Nanobody design against a galactitol-specific PTS IIB component

The target is the galactitol-specific IIB component of a PTS system from Bacillota.

Target sequence: MGKVKIMCVCGTGIATSTVVHNGVANMCKKNNIEYEIIQCKSLEVKSKLNTFSPDLIVSTTTISTTTTIPIISGIAFLSGVGLEKVEEQIITALKQTLGVI

Starting nanobody, numbered sequentially along the chain: QVQLVESGGGLVQAGDSLTLSCAASGRTSDIETVGWFRQHPGKEREFVASIQWSGGSTYYADSVKGRFTISRDDVKNMVYLQMNSLKPEDTAVYYCAAARFYIATGSAKYYSYWGQGTQVTVSS

Folding the sequences together gives this model.
Amino acid sequence: MGKVKIMCVCGTGIATSTVVHNGVANMCKKNNIEYEIIQCKSLEVKSKLNTFSPDLIVSTTTISTTTTIPIISGIAFLSGVGLEKVEEQIITALKQTLGVI
Amino acid sequence: QVQLVESGGGLVQAGDSLTLSCAASGRTSDIETVGWFRQHPGKEREFVASIQWSGGSTYYADSVKGRFTISRDDVKNMVYLQMNSLKPEDTAVYYCAAARFYIATGSAKYYSYWGQGTQVTVSS
Repeated sequence: MGKVKIMCVCGTGIATSTVVHNGVANMCKKNNIEYEIIQCKSLEVKSKLNTFSPDLIVSTTTISTTTTIPIISGIAFLSGVGLEKVEEQIITALKQTLGVI
Repeated sequence: QVQLVESGGGLVQAGDSLTLSCAASGRTSDIETVGWFRQHPGKEREFVASIQWSGGSTYYADSVKGRFTISRDDVKNMVYLQMNSLKPEDTAVYYCAAARFYIATGSAKYYSYWGQGTQVTVSS
């Protein structure tokens, strides 16, 4: 099983970045998916796409850079509303990355 | 849970226009992106165009920019690909596909739902 690379994009606040990071990490652990997660700010996205080469972006802010990488909203990790849908979206994208679906 | 059915393919001459349609049914709340892909004989599927279900943002492959337009009718759950100024190089099987998350341009592997395809043939 390969290792997935996930970029968490948040606009402000270390606390919000940590909540999203931990939510994504917990989903990976629950599903036995090996992972590497970085956090970045909106201004860093273009640079980090090139250096980190993520398989998935989970973002709480609008991303203006056009990319081939799937983007999923992470707002539900902060609000608690719609969390089940976001978790299904994330796991689907990760499994598609790994080629298991 | 999502079914996609393409229609509108056919045989046309270079310079002609053609409109492809994609009817979506089933659990359409799963759809975040609809894309059109095409497959030339002996090649892998390539991205043509996409439209985001929310906000209606559209993206195009460089080879079709200015000639093709993707649009949707969310009341009817229809997506259209208007193809103008068709060239023999546009000959392919065209597929409608849907993804559960945002993809501006990109890989077919992230699209969860696929139609069966419709043939477009452009003769010179």

All structures and outcomes here are computed predictions, and none is an experimental measurement.

Mutant 1. The A104Q variant is predicted to engage the target more strongly than the starting design does. In the binder's CDR3, Ala104 only grazes target loop residues Thr66 and Thr67. The longer, polar glutamine packs against Thr66 and hydrogen-bonds to the Thr67 backbone, which probably outweighs the loss of a hydrogen bond from binder Tyr110 to target Thr97. This mutant becomes the running best.

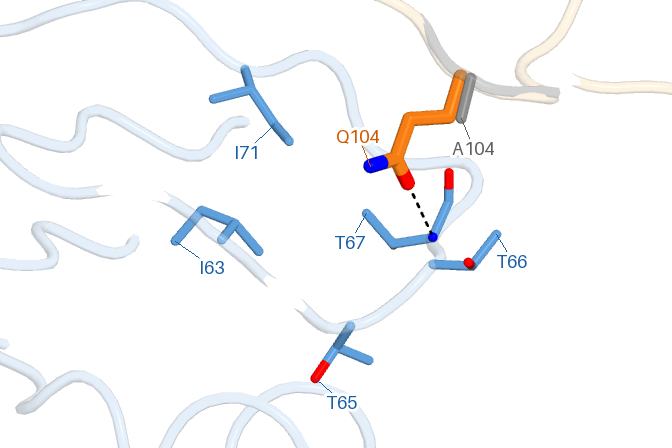
A104Q beside target Thr65, Thr66 and Thr67, with the old side chain gray, the new one orange and target residues blue. Here and below, any dashes link polar atoms that lie close in one sampled model; some don't hold up in repeat predictions, and the text doesn't count them.

Mutant 2. For F101W with Y102V, both in CDR3, the predicted binding verdict is unfavorable. Binder Phe101 lies against target Pro70, Ile72, Thr92 and Ala93, while Tyr102 pairs backbone to backbone with the target strand at Ile71. In the mutant the pose shifts: Trp101 sits on helix residues Glu88, Gln89 and Thr92, and Val102 rests on Pro70. New contacts form elsewhere, but the strand pairing and Gln104's hold on the loop are gone. Tryptophan may be too large for the original site, and neither mutation is kept.

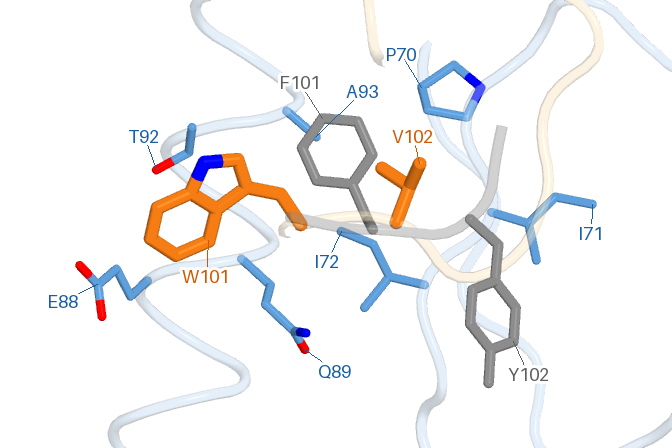
F101W and Y102V with target Pro70, Ile71, Ile72, Glu88, Gln89, Thr92 and Ala93.

Mutant 3. Against the running best, K109R loses on predicted affinity. Lys109 in CDR3 only brushes Gln96 and Thr97 on the target helix. Arginine keeps the positive charge and adds a backbone hydrogen bond with Gln96, and binder Tyr59 picks up packing on target Thr66. These gains do not explain the decline. Lysine stays.

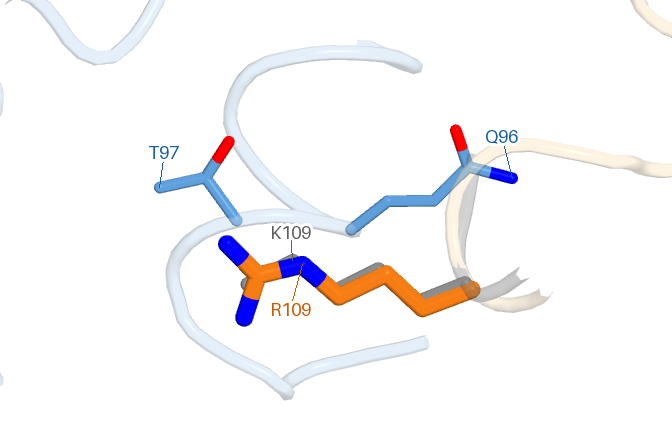
K109R near target Gln96 and Thr97.

Mutant 4. Predicted affinity after R100Q and Y110F, both in CDR3, stands above that of the running best. Gln100 retains the backbone hydrogen bond to target Gln89 but gives up arginine's salt bridge with Glu88 and hydrogen bond to Thr92. Phe110 packs on target Pro70 and Gln96 as tyrosine did. The tyrosine hydroxyl had already lost its bond to Thr97, so removing it may spare the cost of shedding its water, though neither mutation can be credited alone. Both are carried forward.

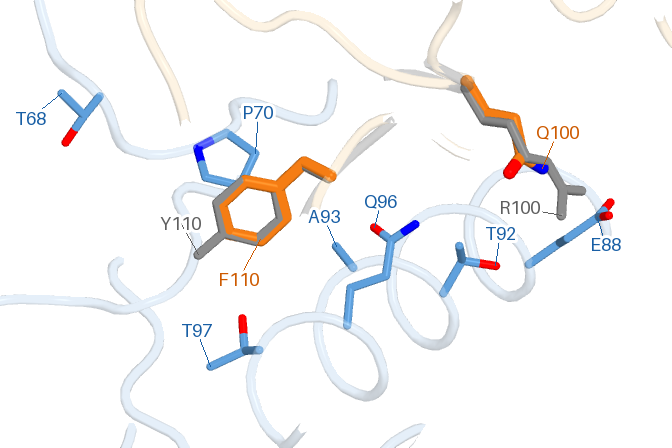
R100Q and Y110F with target Pro70, Glu88, Thr92, Gln96 and Thr97.

Mutant 5. With K109Q and F110M, modelled binding comes out much weaker than for the running best. Gln109 gains a hydrogen bond to the backbone of target Gln96. Met110 still touches Pro70 but moves from Gln96 to Thr97, and binder Phe101 loses its packing on target Gln89. A flexible chain may replace a flat ring poorly here, although losing the lysine could also matter. Both mutations are dropped.

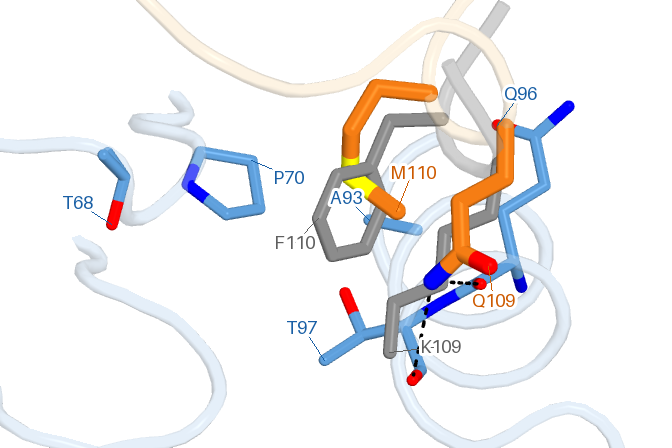
K109Q and F110M with target Pro70, Gln96 and Thr97.

Mutant 6. The variant carrying Q104T and F110L is predicted to engage the target far less strongly than the running best does. It has no reliable placement on the target, so its contacts cannot be read. Threonine may be too short to reach target Thr66 and Thr67 as glutamine does, and leucine lacks the ring that lay on Pro70 and Gln96. The running best is unchanged.

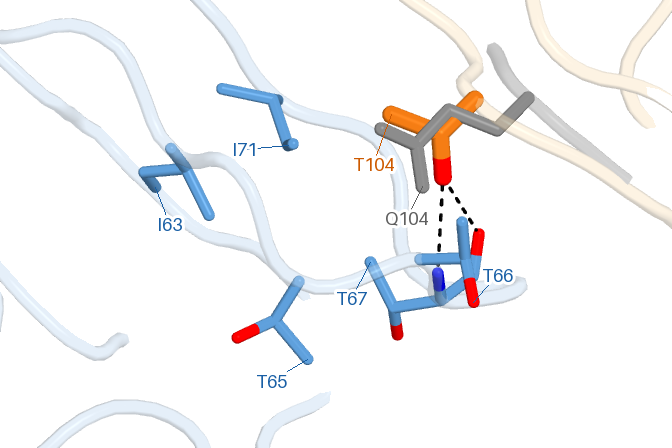
Q104T beside target Thr65, Thr66 and Thr67.

Mutant 7. Looking at I103Y and G106N in CDR3, the computed binding verdict is strongly unfavorable. Binder Ile103 and Gly106 make only glancing contact with target Pro70 and Thr68, respectively, yet the mutant has no dependable pose. These residues may shape CDR3, since glycine allows backbone turns that most residues resist. Neither mutation is kept.

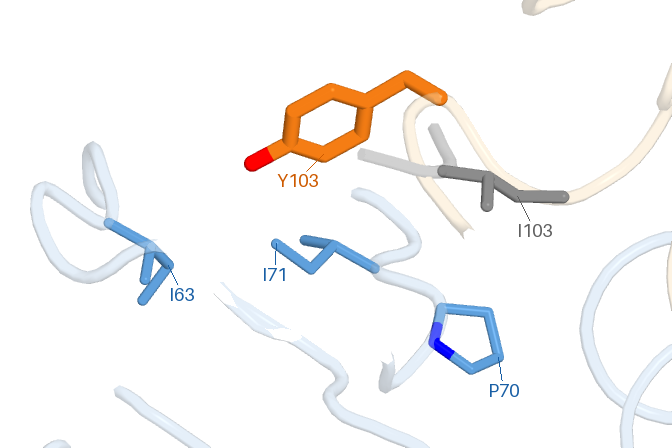
I103Y, laid onto the earlier design's pose, near target Ile63, Pro70 and Ile71.

Mutant 8. Against the running best, T105D with F110Y loses heavily on predicted affinity. In CDR3, Thr105 skims target Thr66 to Thr68, whereas Asp105 packs on Thr68. Tyr110 keeps the ring's packing and regains the hydrogen bond to target Thr97, while Glu32 in the binder's CDR1 loses its salt bridge with target Lys85. A carboxylate pressed against an uncharged loop is a plausible cost, but the returning hydroxyl may share the blame. Both are discarded.

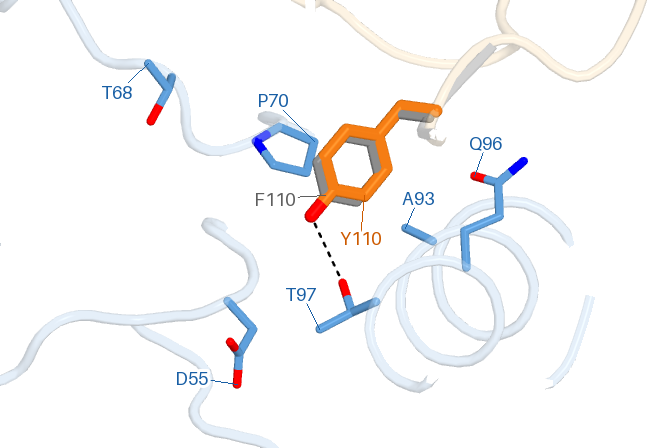
F110Y with target Pro70, Gln96 and Thr97.

Mutant 9. Predicted affinity after Q100V and T105L stands about level with that of the running best. Val100 keeps the backbone hydrogen bond to target Gln89, which needs no particular side chain. Leu105 turns a light touch into packing on target Thr66 and a backbone-to-backbone hydrogen bond with Thr67. Binder Glu32 gains a hydrogen bond to Gln89, while Phe101 stops packing on it. Gains and losses may cancel, and the running best stays.

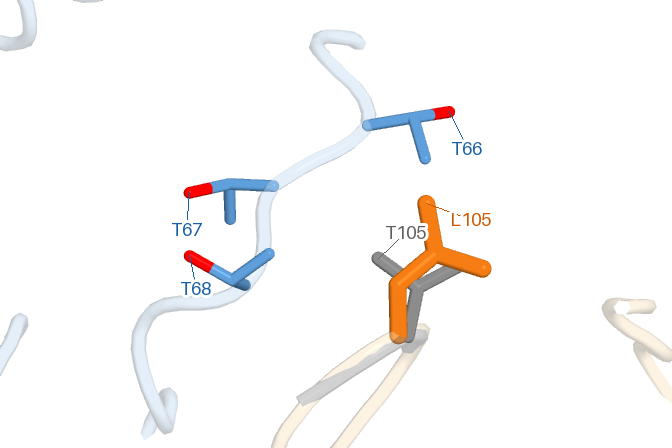
T105L beside target Thr66, Thr67 and Thr68.

Mutant 10. With F101Y and F110Y, predicted binding comes out weaker than for the running best. Each mutation adds a hydroxyl to a ring. Tyr101 keeps target Pro70, Ile72 and Ala93 and hydrogen-bonds to Gln96, but no longer packs on Gln89 or Thr92. Tyr110 holds Pro70 and loses Gln96. The new polar bond apparently does not repay the lost packing, and both phenylalanines remain.

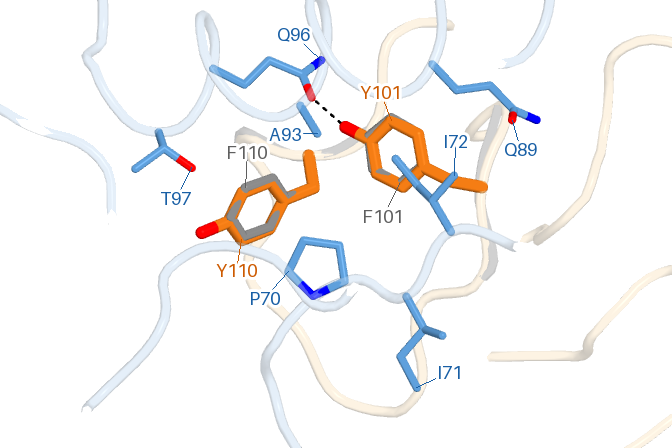
F101Y and F110Y with target Pro70, Ile72, Gln89, Ala93 and Gln96.

Mutant 11. The variant with I103V and G106V is expected to engage the target much less strongly than the running best does. The original residues hardly meet target Pro70 and Thr68, and the mutant cannot be placed with confidence. Trimming isoleucine to valine is mild, so suspicion falls on putting a branched side chain in place of glycine, though this pair cannot settle it. Neither is retained.

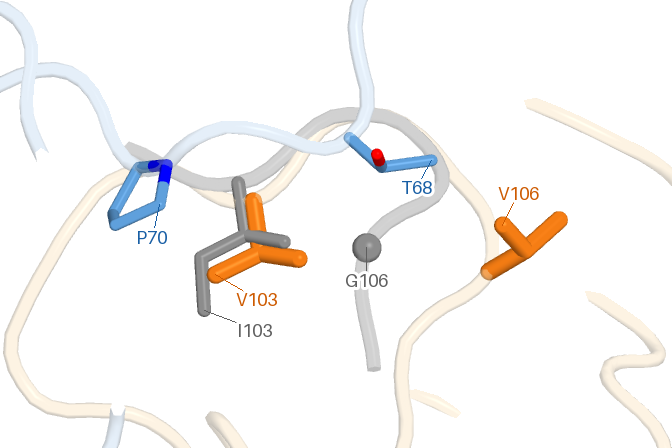
I103V and G106V near target Thr68 and Pro70.

Mutant 12. For T105S with G106P, the modelled binding verdict is again strongly unfavorable. The original pair lightly touches target Thr66 to Thr68, and no trustworthy pose emerges for the mutant. Asparagine, valine and proline at binder position 106 have now all accompanied this result. That suggests CDR3 needs the small size or flexibility of glycine, although each came with a second mutation. The running best stands.

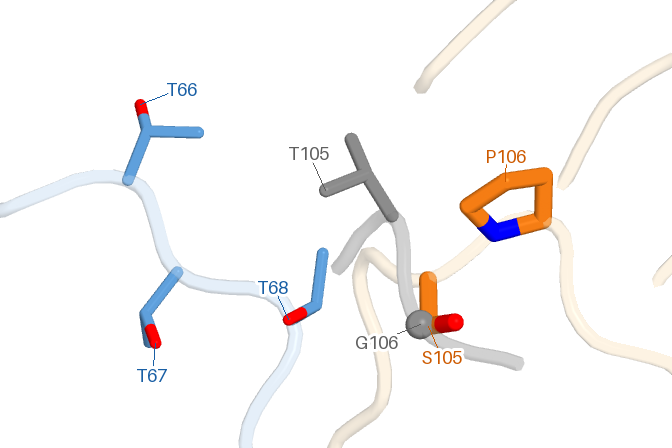
T105S and G106P beside target Thr66, Thr67 and Thr68.

Mutant 13. Against the running best, F101L with K109D loses by a wide margin on predicted affinity. The mutant's position on the target is uncertain. Leucine probably cannot cover the surface that Phe101 spans, from target Pro70 and Ile72 across to Gln89, Thr92 and Ala93. The charge reversal at binder position 109, beside the target helix, may also contribute. Both mutations are dropped.

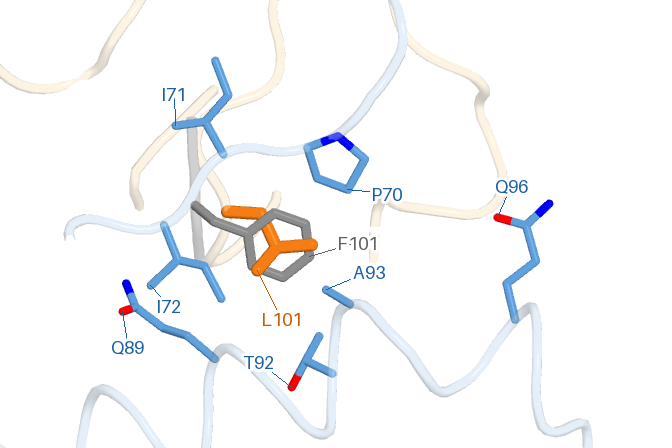
F101L with target Pro70, Ile72, Gln89, Thr92 and Ala93.

Mutant 14. Computed affinity after Q52R and T105D stands below that of the running best. Position 52, in CDR2, makes no lasting target contact as either glutamine or arginine. Asp105 again packs on target Thr68, and the salt bridge from binder Glu32 to target Lys85 again disappears. Binder Phe101 also loses target Gln89 and Thr92. A second setback with aspartate suggests that negative charge suits this spot poorly, and the pair is not kept.

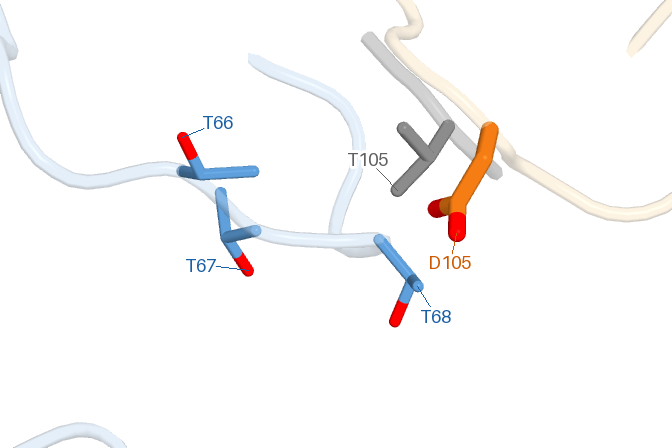
T105D beside target Thr66, Thr67 and Thr68.

Mutant 15. With F101Y and Y102T, predicted binding comes out about equal to the running best. Tyr101 again trades packing on target Gln89 and Thr92 for a hydrogen bond to Gln96. Thr102 preserves both the backbone pairing and the packing with target Ile71, so these contacts do not need a ring. The tie comes despite loss of the bridge between binder Glu32 and target Lys85, which suggests that bridge is dispensable. The running best stays.

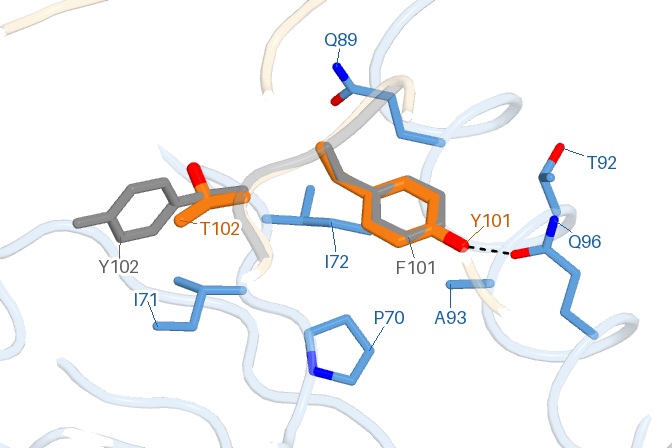
F101Y and Y102T with target Pro70, Ile71, Ile72, Ala93 and Gln96.

Mutant 16. The variant with Q52R and T105L is predicted to engage the target more strongly than the running best does. Arg52 still has no steady target contact. Where threonine only skimmed the target loop, Leu105 packs on Thr66 and Thr68, plausibly against their methyl groups, and pairs its backbone with Thr67. Mutant 14 differs only in having aspartate here and fares worse, so leucine is the preferred of the two. T105L only tied when paired with Q100V, however, so an indirect contribution from Arg52 remains possible. Both mutations are carried forward.

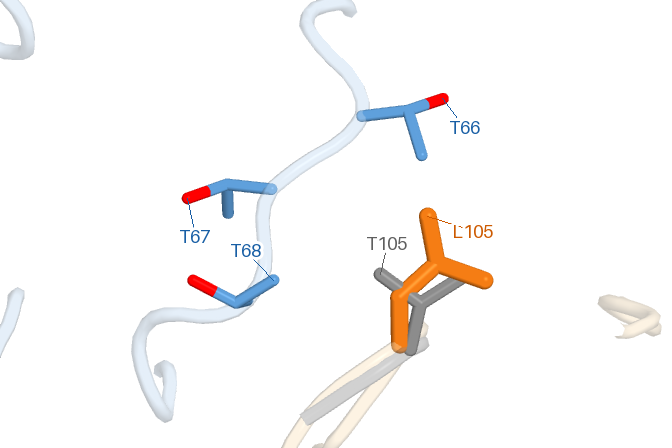
T105L with target Thr66, Thr67 and Thr68.

Mutant 17. Looking at Q104A and L105P, the predicted binding verdict is strongly unfavorable. Ala104 makes a backbone hydrogen bond with target Thr67 but lacks glutamine's packing on Thr66. Pro105 touches only Thr68 and, having no backbone NH to donate, loses leucine's bond to Thr67. Binder Phe101 also loses target Gln89 and Thr92, and a new backbone bond from binder Ser29 to target Lys85 apparently does not compensate. Neither mutation is kept.

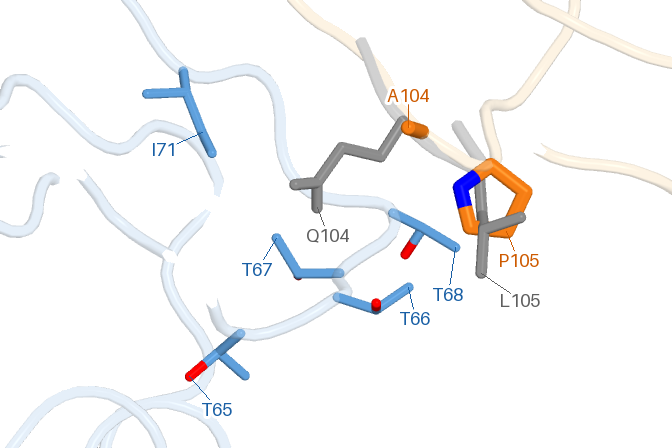
Q104A and L105P beside target Thr66, Thr67 and Thr68.

The best design overall is mutant 16, which carries Q52R, R100Q, A104Q, T105L and Y110F. Its interface is modelled with confidence, and its predicted binding is far better than that of the starting design.

Final sequence: QVQLVESGGGLVQAGDSLTLSCAASGRTSDIETVGWFRQHPGKEREFVASIRWSGGSTYYADSVKGRFTISRDDVKNMVYLQMNSLKPEDTAVYYCAAAQFYIQLGSAKFYSYWGQGTQVTVSS

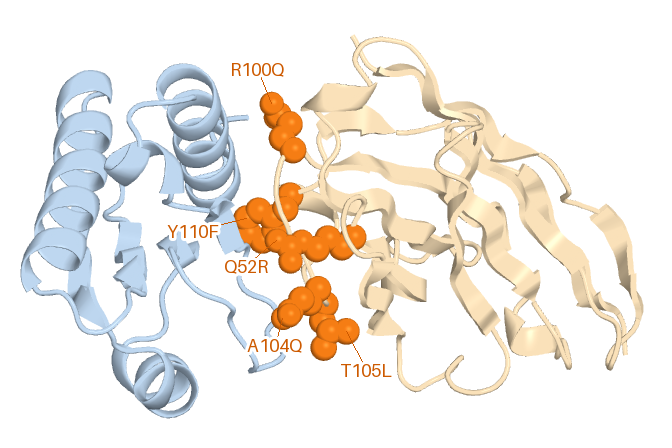
The whole final complex, with the target pale blue, the binder pale orange and the side chains that differ from the start as orange spheres.

The predictions favor a binder whose CDR3 holds the target's threonine-rich loop, strand and helix together. Phenylalanine at binder position 101 bridges target Pro70 and Ile72 to the helix at Gln89, Thr92 and Ala93, and another at 110 covers Pro70 and Gln96. Position 102 supplies backbone pairing with target Ile71, which both tyrosine and threonine can keep. On the target loop, the favored residues are glutamine at 104, packing on Thr66 and bonding to the Thr67 backbone, and leucine at 105, packing on Thr66 and Thr68 with its backbone bonded to Thr67. Binder Tyr59 adds packing on Thr66. Along the helix, neutral polar residues suffice: binder Gln100 hydrogen-bonds to target Glu88 and Gln89 in the final model, and Ser112 to Gln96.

The predictions also favor keeping binder Ile103, Gly106 and Lys109, despite their slight contact with the target. They argue against aspartate or proline at 105, tryptophan or leucine at 101, and anything tried at 110 other than phenylalanine. Most of these preferences are inferred from paired mutations and are therefore tentative. Overall, the models favor close packing and intact backbone pairing over extra side-chain hydrogen bonds or salt bridges.